Biochemist: The target is dTDP-4-dehydrorhamnose 3,5-epimerase from Hyphomicrobiales: MARFCTTDTGFDRLIQVSHPALSDRRGSLTRLFCKEELRELGFDSDIAQINLTHTAKAGTFRGFHYQVPPHSEIKMITCIRGEVQDIVIDLRAGSATYLKHFSTVLSAENERSLIVPKGFAHGFQSLCDDCEMLYFHSAMHEPSSEAGVNYKDPRLSIQLPLEISCVSERDLSFALIDSNFRGISL

The starting minibinder is: SAMFKTIGNAEAIIKDYAKEKDYSGVRILYRVAKRLFERYLRKNGDDEDLKKFFSEFEKVYLEIIKQ

Predicted complex (target, then binder):
Amino acid sequence: MARFCTTDTGFDRLIQVSHPALSDRRGSLTRLFCKEELRELGFDSDIAQINLTHTAKAGTFRGFHYQVPPHSEIKMITCIRGEVQDIVIDLRAGSATYLKHFSTVLSAENERSLIVPKGFAHGFQSLCDDCEMLYFHSAMHEPSSEAGVNYKDPRLSIQLPLEISCVSERDLSFALIDSNFRGISL
Amino acid sequence: SAMFKTIGNAEAIIKDYAKEKDYSGVRILYRVAKRLFERYLRKNGDDEDLKKFFSEFEKVYLEIIKQ
């Protein structure tokens, strides 16, 4: 019985899934990861790390982050408490959707996740206090491979729903996309 | 003024979600914007221009979820 129902995003290999809890009088079970099903949906590598984040204030922005080859990664991103606007940017060289972005609300309520292939940058804005996000990563965190895209980059036309309440110095300091940047070759 | 921008941004984004038939995103973002608007009025008092602006946003939302 399939536990992950897919929605097309219009971006190659970028998959939105829903995974409703199964409930009875004792409570509920949510399957957050299934190796067999998710391999078929593009998470076709072993999990290297699982991270849980807590974001305290509504309006907090984090992004847009990725790791460069050879440390690029597949991510599966789930909101287990609260709600966020999740945003991914296609940086793949030669992609039909190069420099376009996809936005979706991830929340505990809508039981929705995003499976993000290699070559995307990821970020989010929290829409309420005390959001918790669960990340499944196909690669180890590699500090020397960290990279980012500035959310104010005019090529992206990113529109955040809320005024930013909190953002790191690093996330404010990413360079604008260089005219010589041709995307990530995978 | 910041609240005017927040409502305007929320309206633009729910229209985008509606084009993709993402009514979950529409409902959640509307509730977020409404909660912030109501909190703003409690803290800063009545603002008739802002109330009118929110009312127009609410009409957009209601038309979207009719479907």
């Amino acid at each position: 019985m399939a536990r992950f129902c897919t929605t097309d995003t219009g971006f190659d290999r970028l998959i939105q899934v829903s995974h409703p809890a199964l409930s009875d009088r004792r409570g509920s079970l949510t399957r957050l990861f299934c190796k067999e099903e998710l391999r078929e949906l593009g998470f076709d590598s072993d999990i290297a790390q699982i991270n849980l984040t807590h974001t305290a204030k509504a309006g907090t922005f984090r992004g847009f982050h990725y790791q460069v080859p050879p440390h690029s990664e597949i991510k599966m991103i789930t909101c287990i408490r609260g709600e966020v606007q999740d945003i991914v940017i296609d940086l793949r060289a030669g992609s039909a959707t190069y420099l376009k972005h996809f936005s979706t609300v991830l929340s505990a309520e809508n039981e929705r996740s995003l499976i993000v292939p290699k070559g995307f940058a990821h970020g989010f804005q929290s829409l309420c206090d005390d959001c918790e996000m669960l990340y499944f990563h196909s690669a180890m965190h590699e500090p020397s491979s960290e990279a980012g895209v500035n959310y104010k980059d005019p090529r992206l036309s990113i529109q955040l729903p809320l005024e930013i309440s909190c953002v790191s110095e690093r996330d404010l300091s990413f360079a604008l996309i260089d005219s010589n940047f041709r995307g990530i070759s995978l | 003024s910041a609240m005017f921008k927040t409502i305007g941004n929320a309206e633009a984004i729910i229209k985008d979600y509606a084009k993709e038939k993402d009514y979950s995103g529409v409902r959640i973002l509307y509730r977020v914007a409404k909660r912030l608007f109501e909190r703003y009025l409690r803290k800063n008092g009545d603002d008739e221009d802002l109330k009118k602006f929110f009312s127009e946003f609410e009409k957009v939302y209601l038309e979207i979820i009719k479907q």

Structural biologist: However believable, these structures and binding effects are computed rather than measured.

Biochemist: What do Asp22Tyr and Arg31His do to the binder?

Structural biologist: They are predicted to be severely damaging. Originally, the binder's loop residue Asp22 forms a salt bridge with target Arg112, and Arg31 on helix 2 forms one with target Glu109. Both replacements are largely uncharged, which may explain it, but the mutant has no reliable pose to inspect.

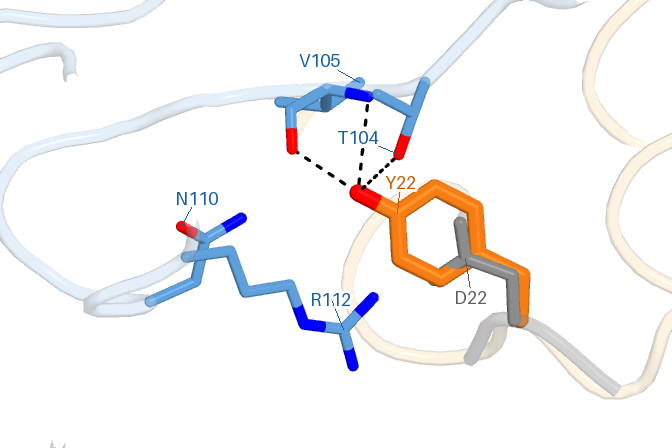
Asp22Tyr near Asn110 and Arg112, with the old side chain gray, the new one orange and target residues blue. The close-ups each come from a single predicted structure, whose polar contacts are dashed; the text counts only contacts that most of the models share.

Biochemist: What about Asp22Leu with Leu29Gln?

Structural biologist: Heavy damage is predicted, again without a dependable pose. Leucine cannot form the salt bridge, and polar glutamine may suit the target's nonpolar Leu127 and Pro161 less well than Leu29 does.

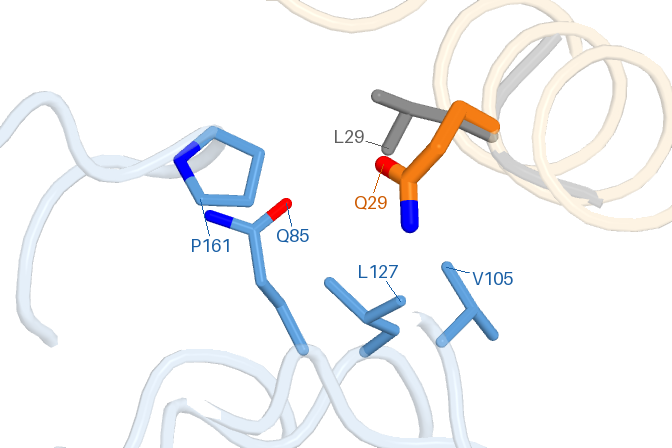
Leu29Gln, overlaid on the earlier pose, near target Leu127 and Pro161.

Biochemist: And Ala2Gly, Ile13Leu, Val32Ile and Leu36Ala?

Structural biologist: These are predicted to be tolerated, leaving the baseline unchanged. On helix 1, Leu13 keeps isoleucine's contacts with target Gln159 and Pro161, while Gly2 gives up a marginal one. On helix 2, Ile32 trades target Glu83 for Leu162, which Ala36 now scarcely reaches, so those changes may offset each other.

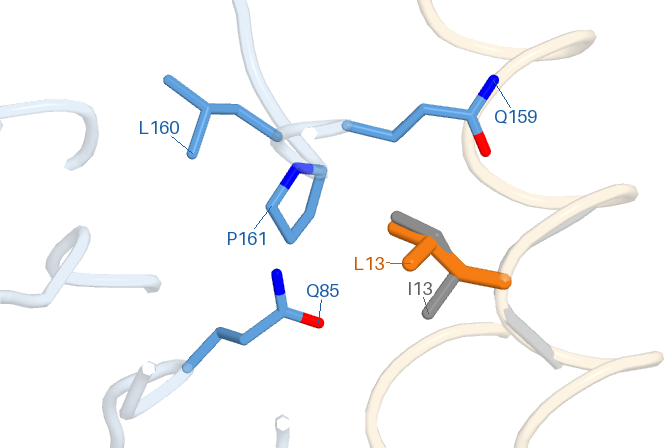
Ile13Leu beside target Gln159 and Pro161.

Biochemist: How do Gly25Ser and Leu29Ile fare?

Structural biologist: The pair is predicted to be advantageous and becomes the baseline. Gly25 only grazes target Val105, whereas serine rests against it and hydrogen-bonds to its backbone and to Arg112. Ile29 keeps target Pro161 and exchanges Leu127 for Val105. Helix 2 may thus grip this strand better, though neither mutation can be credited separately.

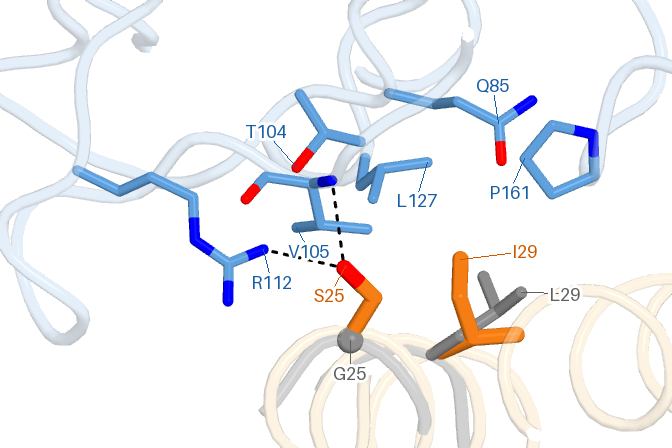
Leu29Ile and Gly25Ser near target Val105, Arg112 and Pro161.

Biochemist: What happens with Thr6Ala and Val32Ala?

Structural biologist: Another advantageous prediction, so both join the baseline. Thr6 hardly meets the target, but Ala6 nestles against Leu162 and Glu163. Position 32 keeps target Leu127 and swaps Glu83 for Leu162. The binder's Ala2 and Met3 also settle against Glu163, although Ser25 loses its backbone bond. Smaller side chains perhaps let the helices approach more closely.

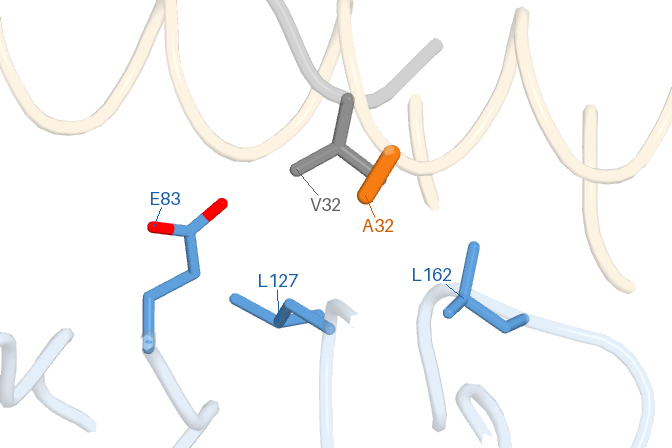
Val32Ala beside target Glu83, Leu127 and Leu162.

Biochemist: And Ala10Ile with Asp22Glu?

Structural biologist: That mutant is predicted to be strongly damaging. Glu22 retains the salt bridge to target Arg112, and Ile10 still contacts Pro161, but the binder's Ala2 and Met3 lose Glu163, and Ala6 loses Leu162. Bulk at position 10 may pry helix 1 away, though the longer glutamate could contribute.

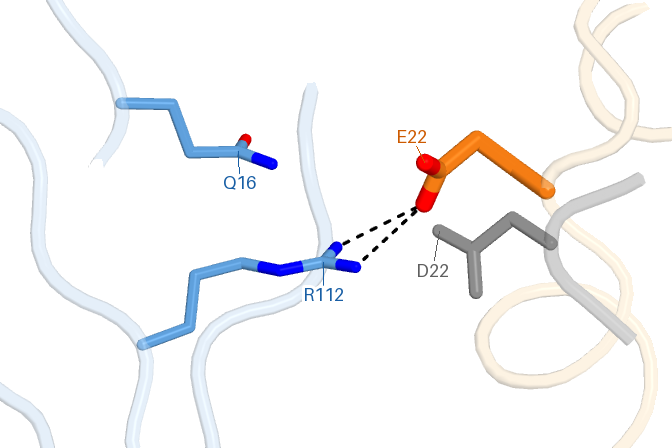
Asp22Glu near target Gln16 and Arg112.

Biochemist: What of Ala2Gly and Phe53Arg?

Structural biologist: They are predicted to be tolerated, and the baseline stands. Glycine surrenders most of alanine's contact with target Glu163, apparently a minor one. Position 53, on helix 3, makes no lasting target contact with either side chain.

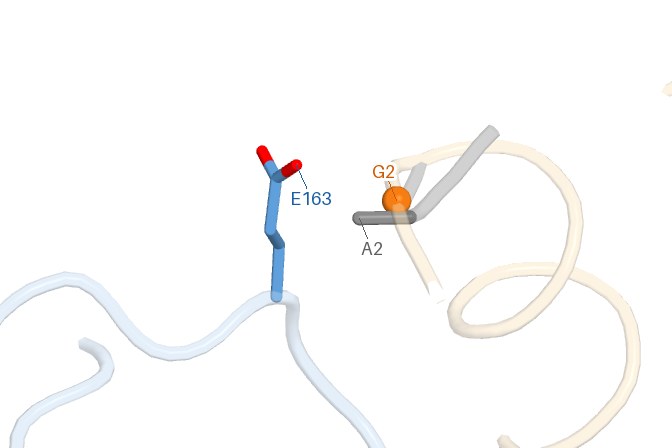
Ala2Gly beside target Glu163.

Biochemist: How about Lys21Arg and Ile28Thr?

Structural biologist: The prediction is neutral, so neither is kept. Loop position 21 stays clear of the target. Threonine, branched like isoleucine, preserves position 28's packing against target Glu83 and Val105, a partly polar surface that could accommodate its hydroxyl.

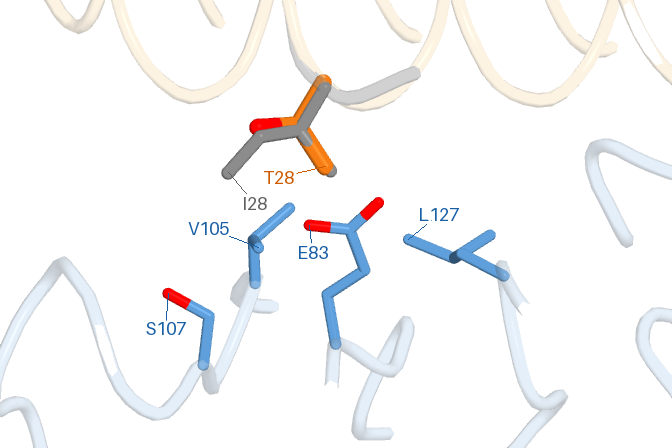
Ile28Thr near target Glu83 and Val105.

Biochemist: What do Ala6Lys, Asn9Asp, Ala10Lys and Asp22Ser do?

Structural biologist: Together they are predicted to be very damaging, and no trustworthy pose emerges. In the baseline, Asn9 hydrogen-bonds to target Gln159 and the Leu160 backbone; aspartate lacks its donor group. Lysines may crowd the space the alanines occupy against this target loop, and serine removes the charge facing Arg112.

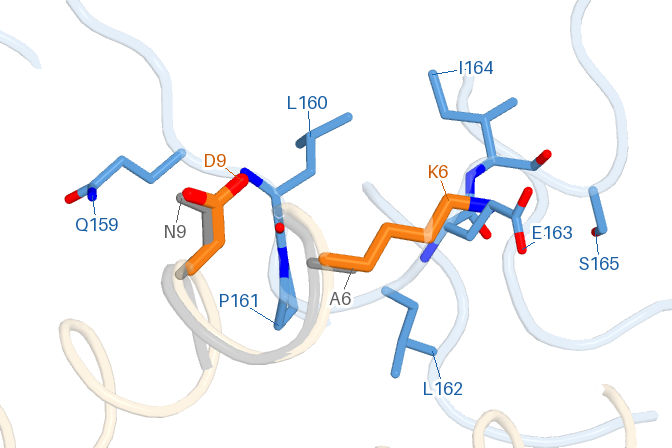
Asn9Asp and Ala6Lys, overlaid on the earlier pose, along target Gln159 to Glu163.

Biochemist: And Met3Gln, Ala33Gln, Leu36Ala and Leu50Val?

Structural biologist: This set is predicted to be advantageous and is carried forward. Ala33 only brushes target Leu162, while Gln33 lies against it and hydrogen-bonds to the Pro161 backbone. Gln3 and Ala36 largely release target Glu163 and Leu162, respectively, and position 50 stays off the interface. The new bond is a possible explanation, but nothing here isolates it.

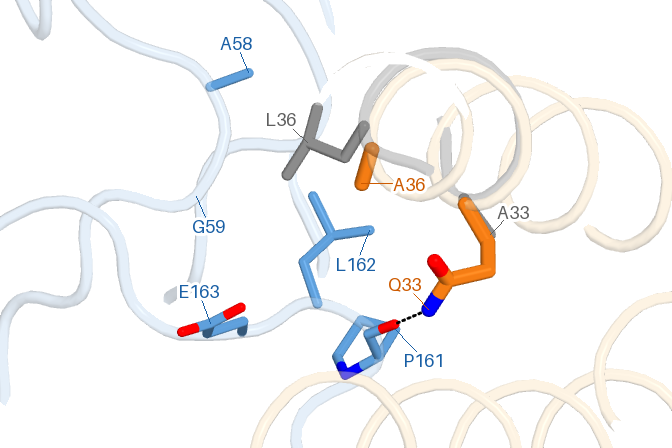
Leu36Ala and Ala33Gln near target Pro161 and Leu162.

Biochemist: What comes of Ala6Ser, Ile28Val, Ala32Ile and Arg35Leu?

Structural biologist: They prove highly damaging in the prediction. Arg35, on helix 2, has a salt bridge to target Glu83 and a hydrogen bond to the Leu127 backbone; leucine makes neither. Val28 also loses Glu83, while Ile32 keeps alanine's partners. Ser6 exchanges its packing for a bond to the target's Pro161 backbone. Abandoning Glu83 is a plausible cause.

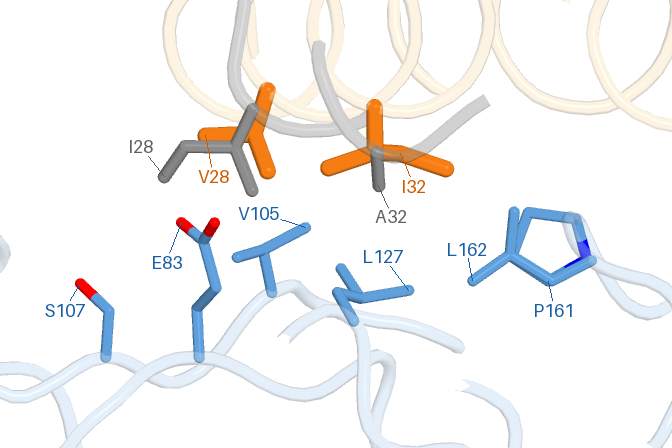
Ile28Val and Ala32Ile near target Glu83, Val105 and Leu127.

Biochemist: What about Ala2Leu and Ala18Gly?

Structural biologist: Both together are predicted to be tolerated, without displacing the baseline. Leu2 meets target Glu163 as alanine does, so extra bulk seems to add little. Position 18 has no persistent target contact either way.

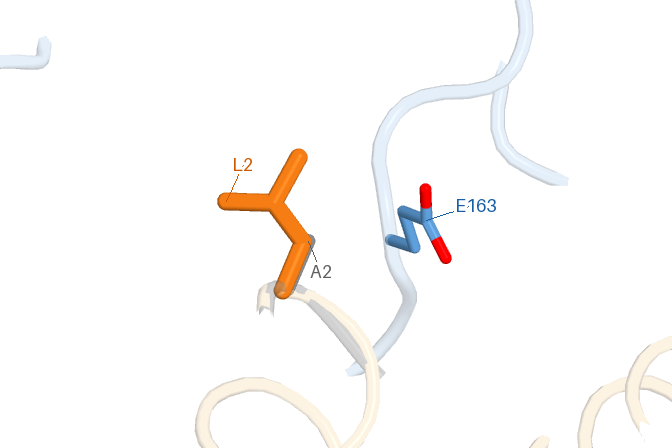
Ala2Leu beside target Glu163.

Biochemist: How do Asp22Gln and Ile29Phe fare?

Structural biologist: They are predicted to be damaging. Neutral Gln22 loses the salt bridge and only skims target Arg112. Phe29 keeps isoleucine's partners and adds target Gln85, but the binder's Tyr17 loses contact with Thr104 and its bond to the Val105 backbone. The new ring may crowd that tyrosine.

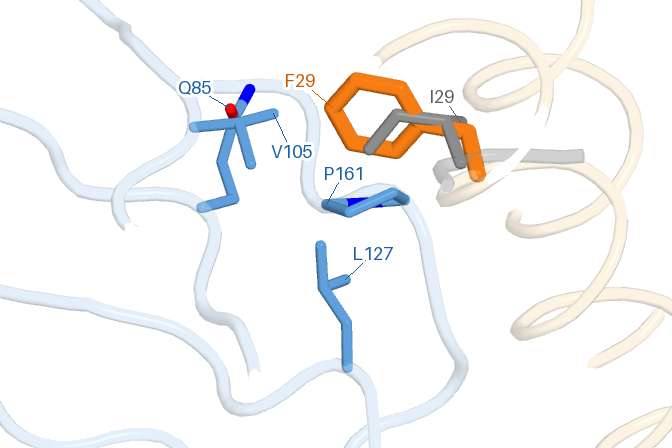
Ile29Phe among target Gln85, Val105, Leu127 and Pro161.

Biochemist: And Ala2Gly with Gln33Ala?

Structural biologist: This mutant is predicted to be tolerated; the baseline stays. Gly2 again loosens from target Glu163, and Ala33 gives up the Pro161 backbone bond and most contact with Leu162. Gln33 therefore looks dispensable, and the contacts leave the gain that accompanied it unexplained.

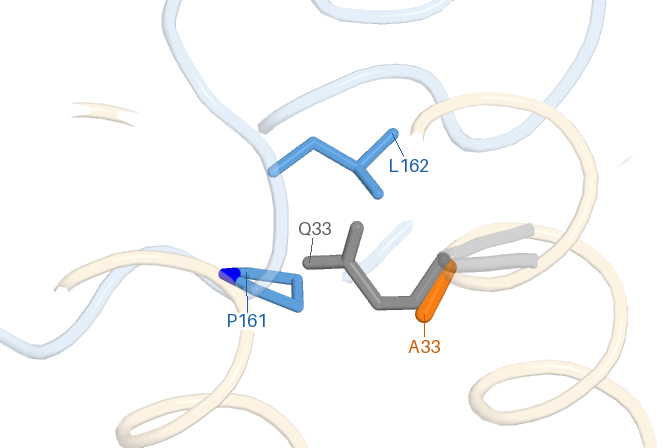
Gln33Ala beside target Pro161 and Leu162.

Biochemist: What happens with Gln3Pro, Ala10Val, Ala12Lys and Ile29Pro?

Structural biologist: Severe damage is predicted, with no credible pose. Positions 3, 10 and 12 touch the target only lightly in the baseline, but Ile29 sits against Val105, Leu127 and Pro161. Proline there probably disrupts helix 2, since it cannot donate a backbone hydrogen bond.

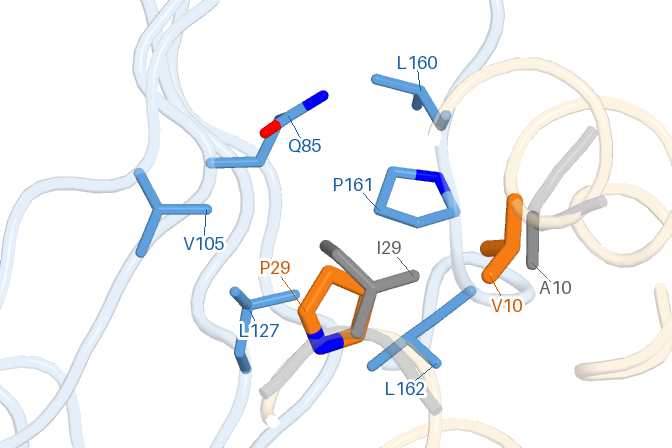
Ile29Pro and Ala10Val, overlaid on the earlier pose, near target Val105, Leu127 and Pro161.

Biochemist: How about Asn9Glu and Ala10Met?

Structural biologist: The pair is predicted to be markedly damaging. Neither new residue holds a target contact, so Asn9's bonds to Gln159 and Leu160 vanish. The binder's Ala6 and Gln33 also lose target Leu162. Larger residues here may unseat the binder from this loop.

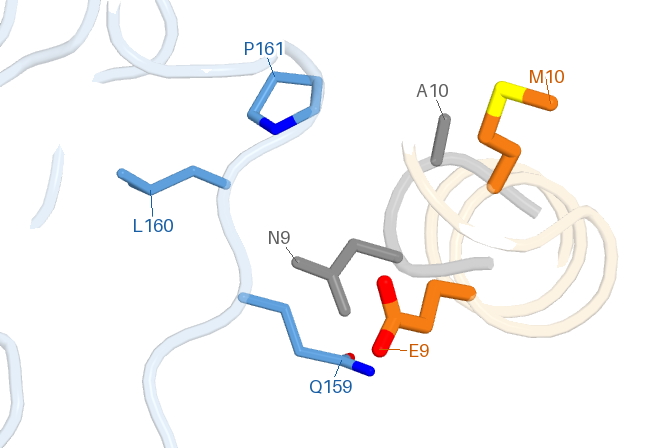
Asn9Glu and Ala10Met near target Gln159, Leu160 and Pro161.

Biochemist: And Asn9Met, Ala10Glu, Ile28Met and Ile29Val?

Structural biologist: These are predicted to be deeply damaging. Met9 cannot reproduce asparagine's hydrogen bonds, and the shorter Val29 only grazes isoleucine's partners. Glu10 reaches target Leu160, and Met28 leaves Glu83 for Ser107, Glu109 and Asn110 while keeping Val105, but these additions apparently fail to compensate.

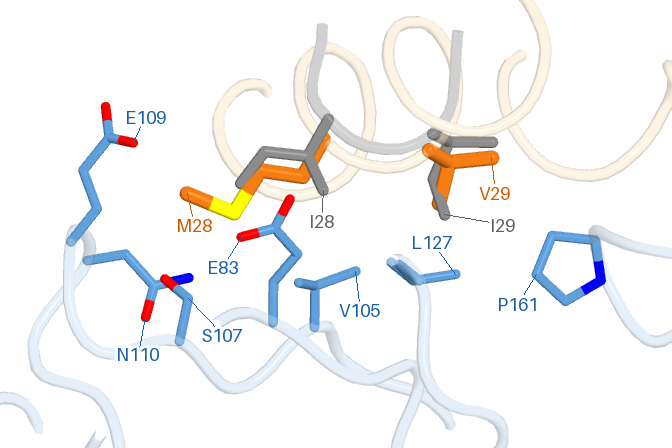
Ile28Met and Ile29Val near target Glu83, Val105 and Leu127.

Biochemist: Which design comes out best overall?

Structural biologist: The one carrying Met3Gln, Thr6Ala, Gly25Ser, Leu29Ile, Val32Ala, Ala33Gln, Leu36Ala and Leu50Val. It has a confidently modelled interface and is predicted to be far better than the start: SAQFKAIGNAEAIIKDYAKEKDYSSVRIIYRAQKRAFERYLRKNGDDEDVKKFFSEFEKVYLEIIKQ

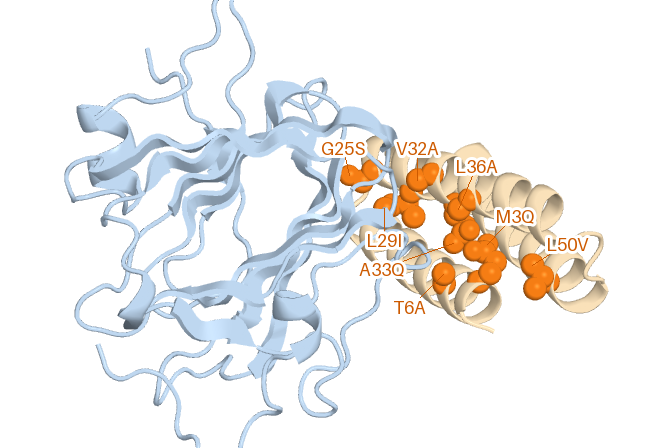
The final complex, target pale blue and binder pale orange, with side chains that differ from the start as orange spheres.

Biochemist: What does this target want from a binder?

Structural biologist: The predictions favor close nonpolar packing surrounded by polar anchors. On the binder, that means Asn9 bonding to target Gln159 and Leu160, Asp22 pairing with Arg112, and Arg35 with Glu83. Tyr17, never mutated, bonds to target Gln85 and Val105. Between these, they favor a small hydroxyl at 25 and isoleucine at 29 against Val105, an aliphatic residue at 13 against Pro161, isoleucine or threonine at 28, and alanines at 6 and 32 against Leu162. Positions 2 and 33 look forgiving.

They argue against enlarging Ala10, putting proline within a helix, or replacing Asn9, Asp22 or Arg35, although each of those mutations comes with others, so individual blame remains an inference.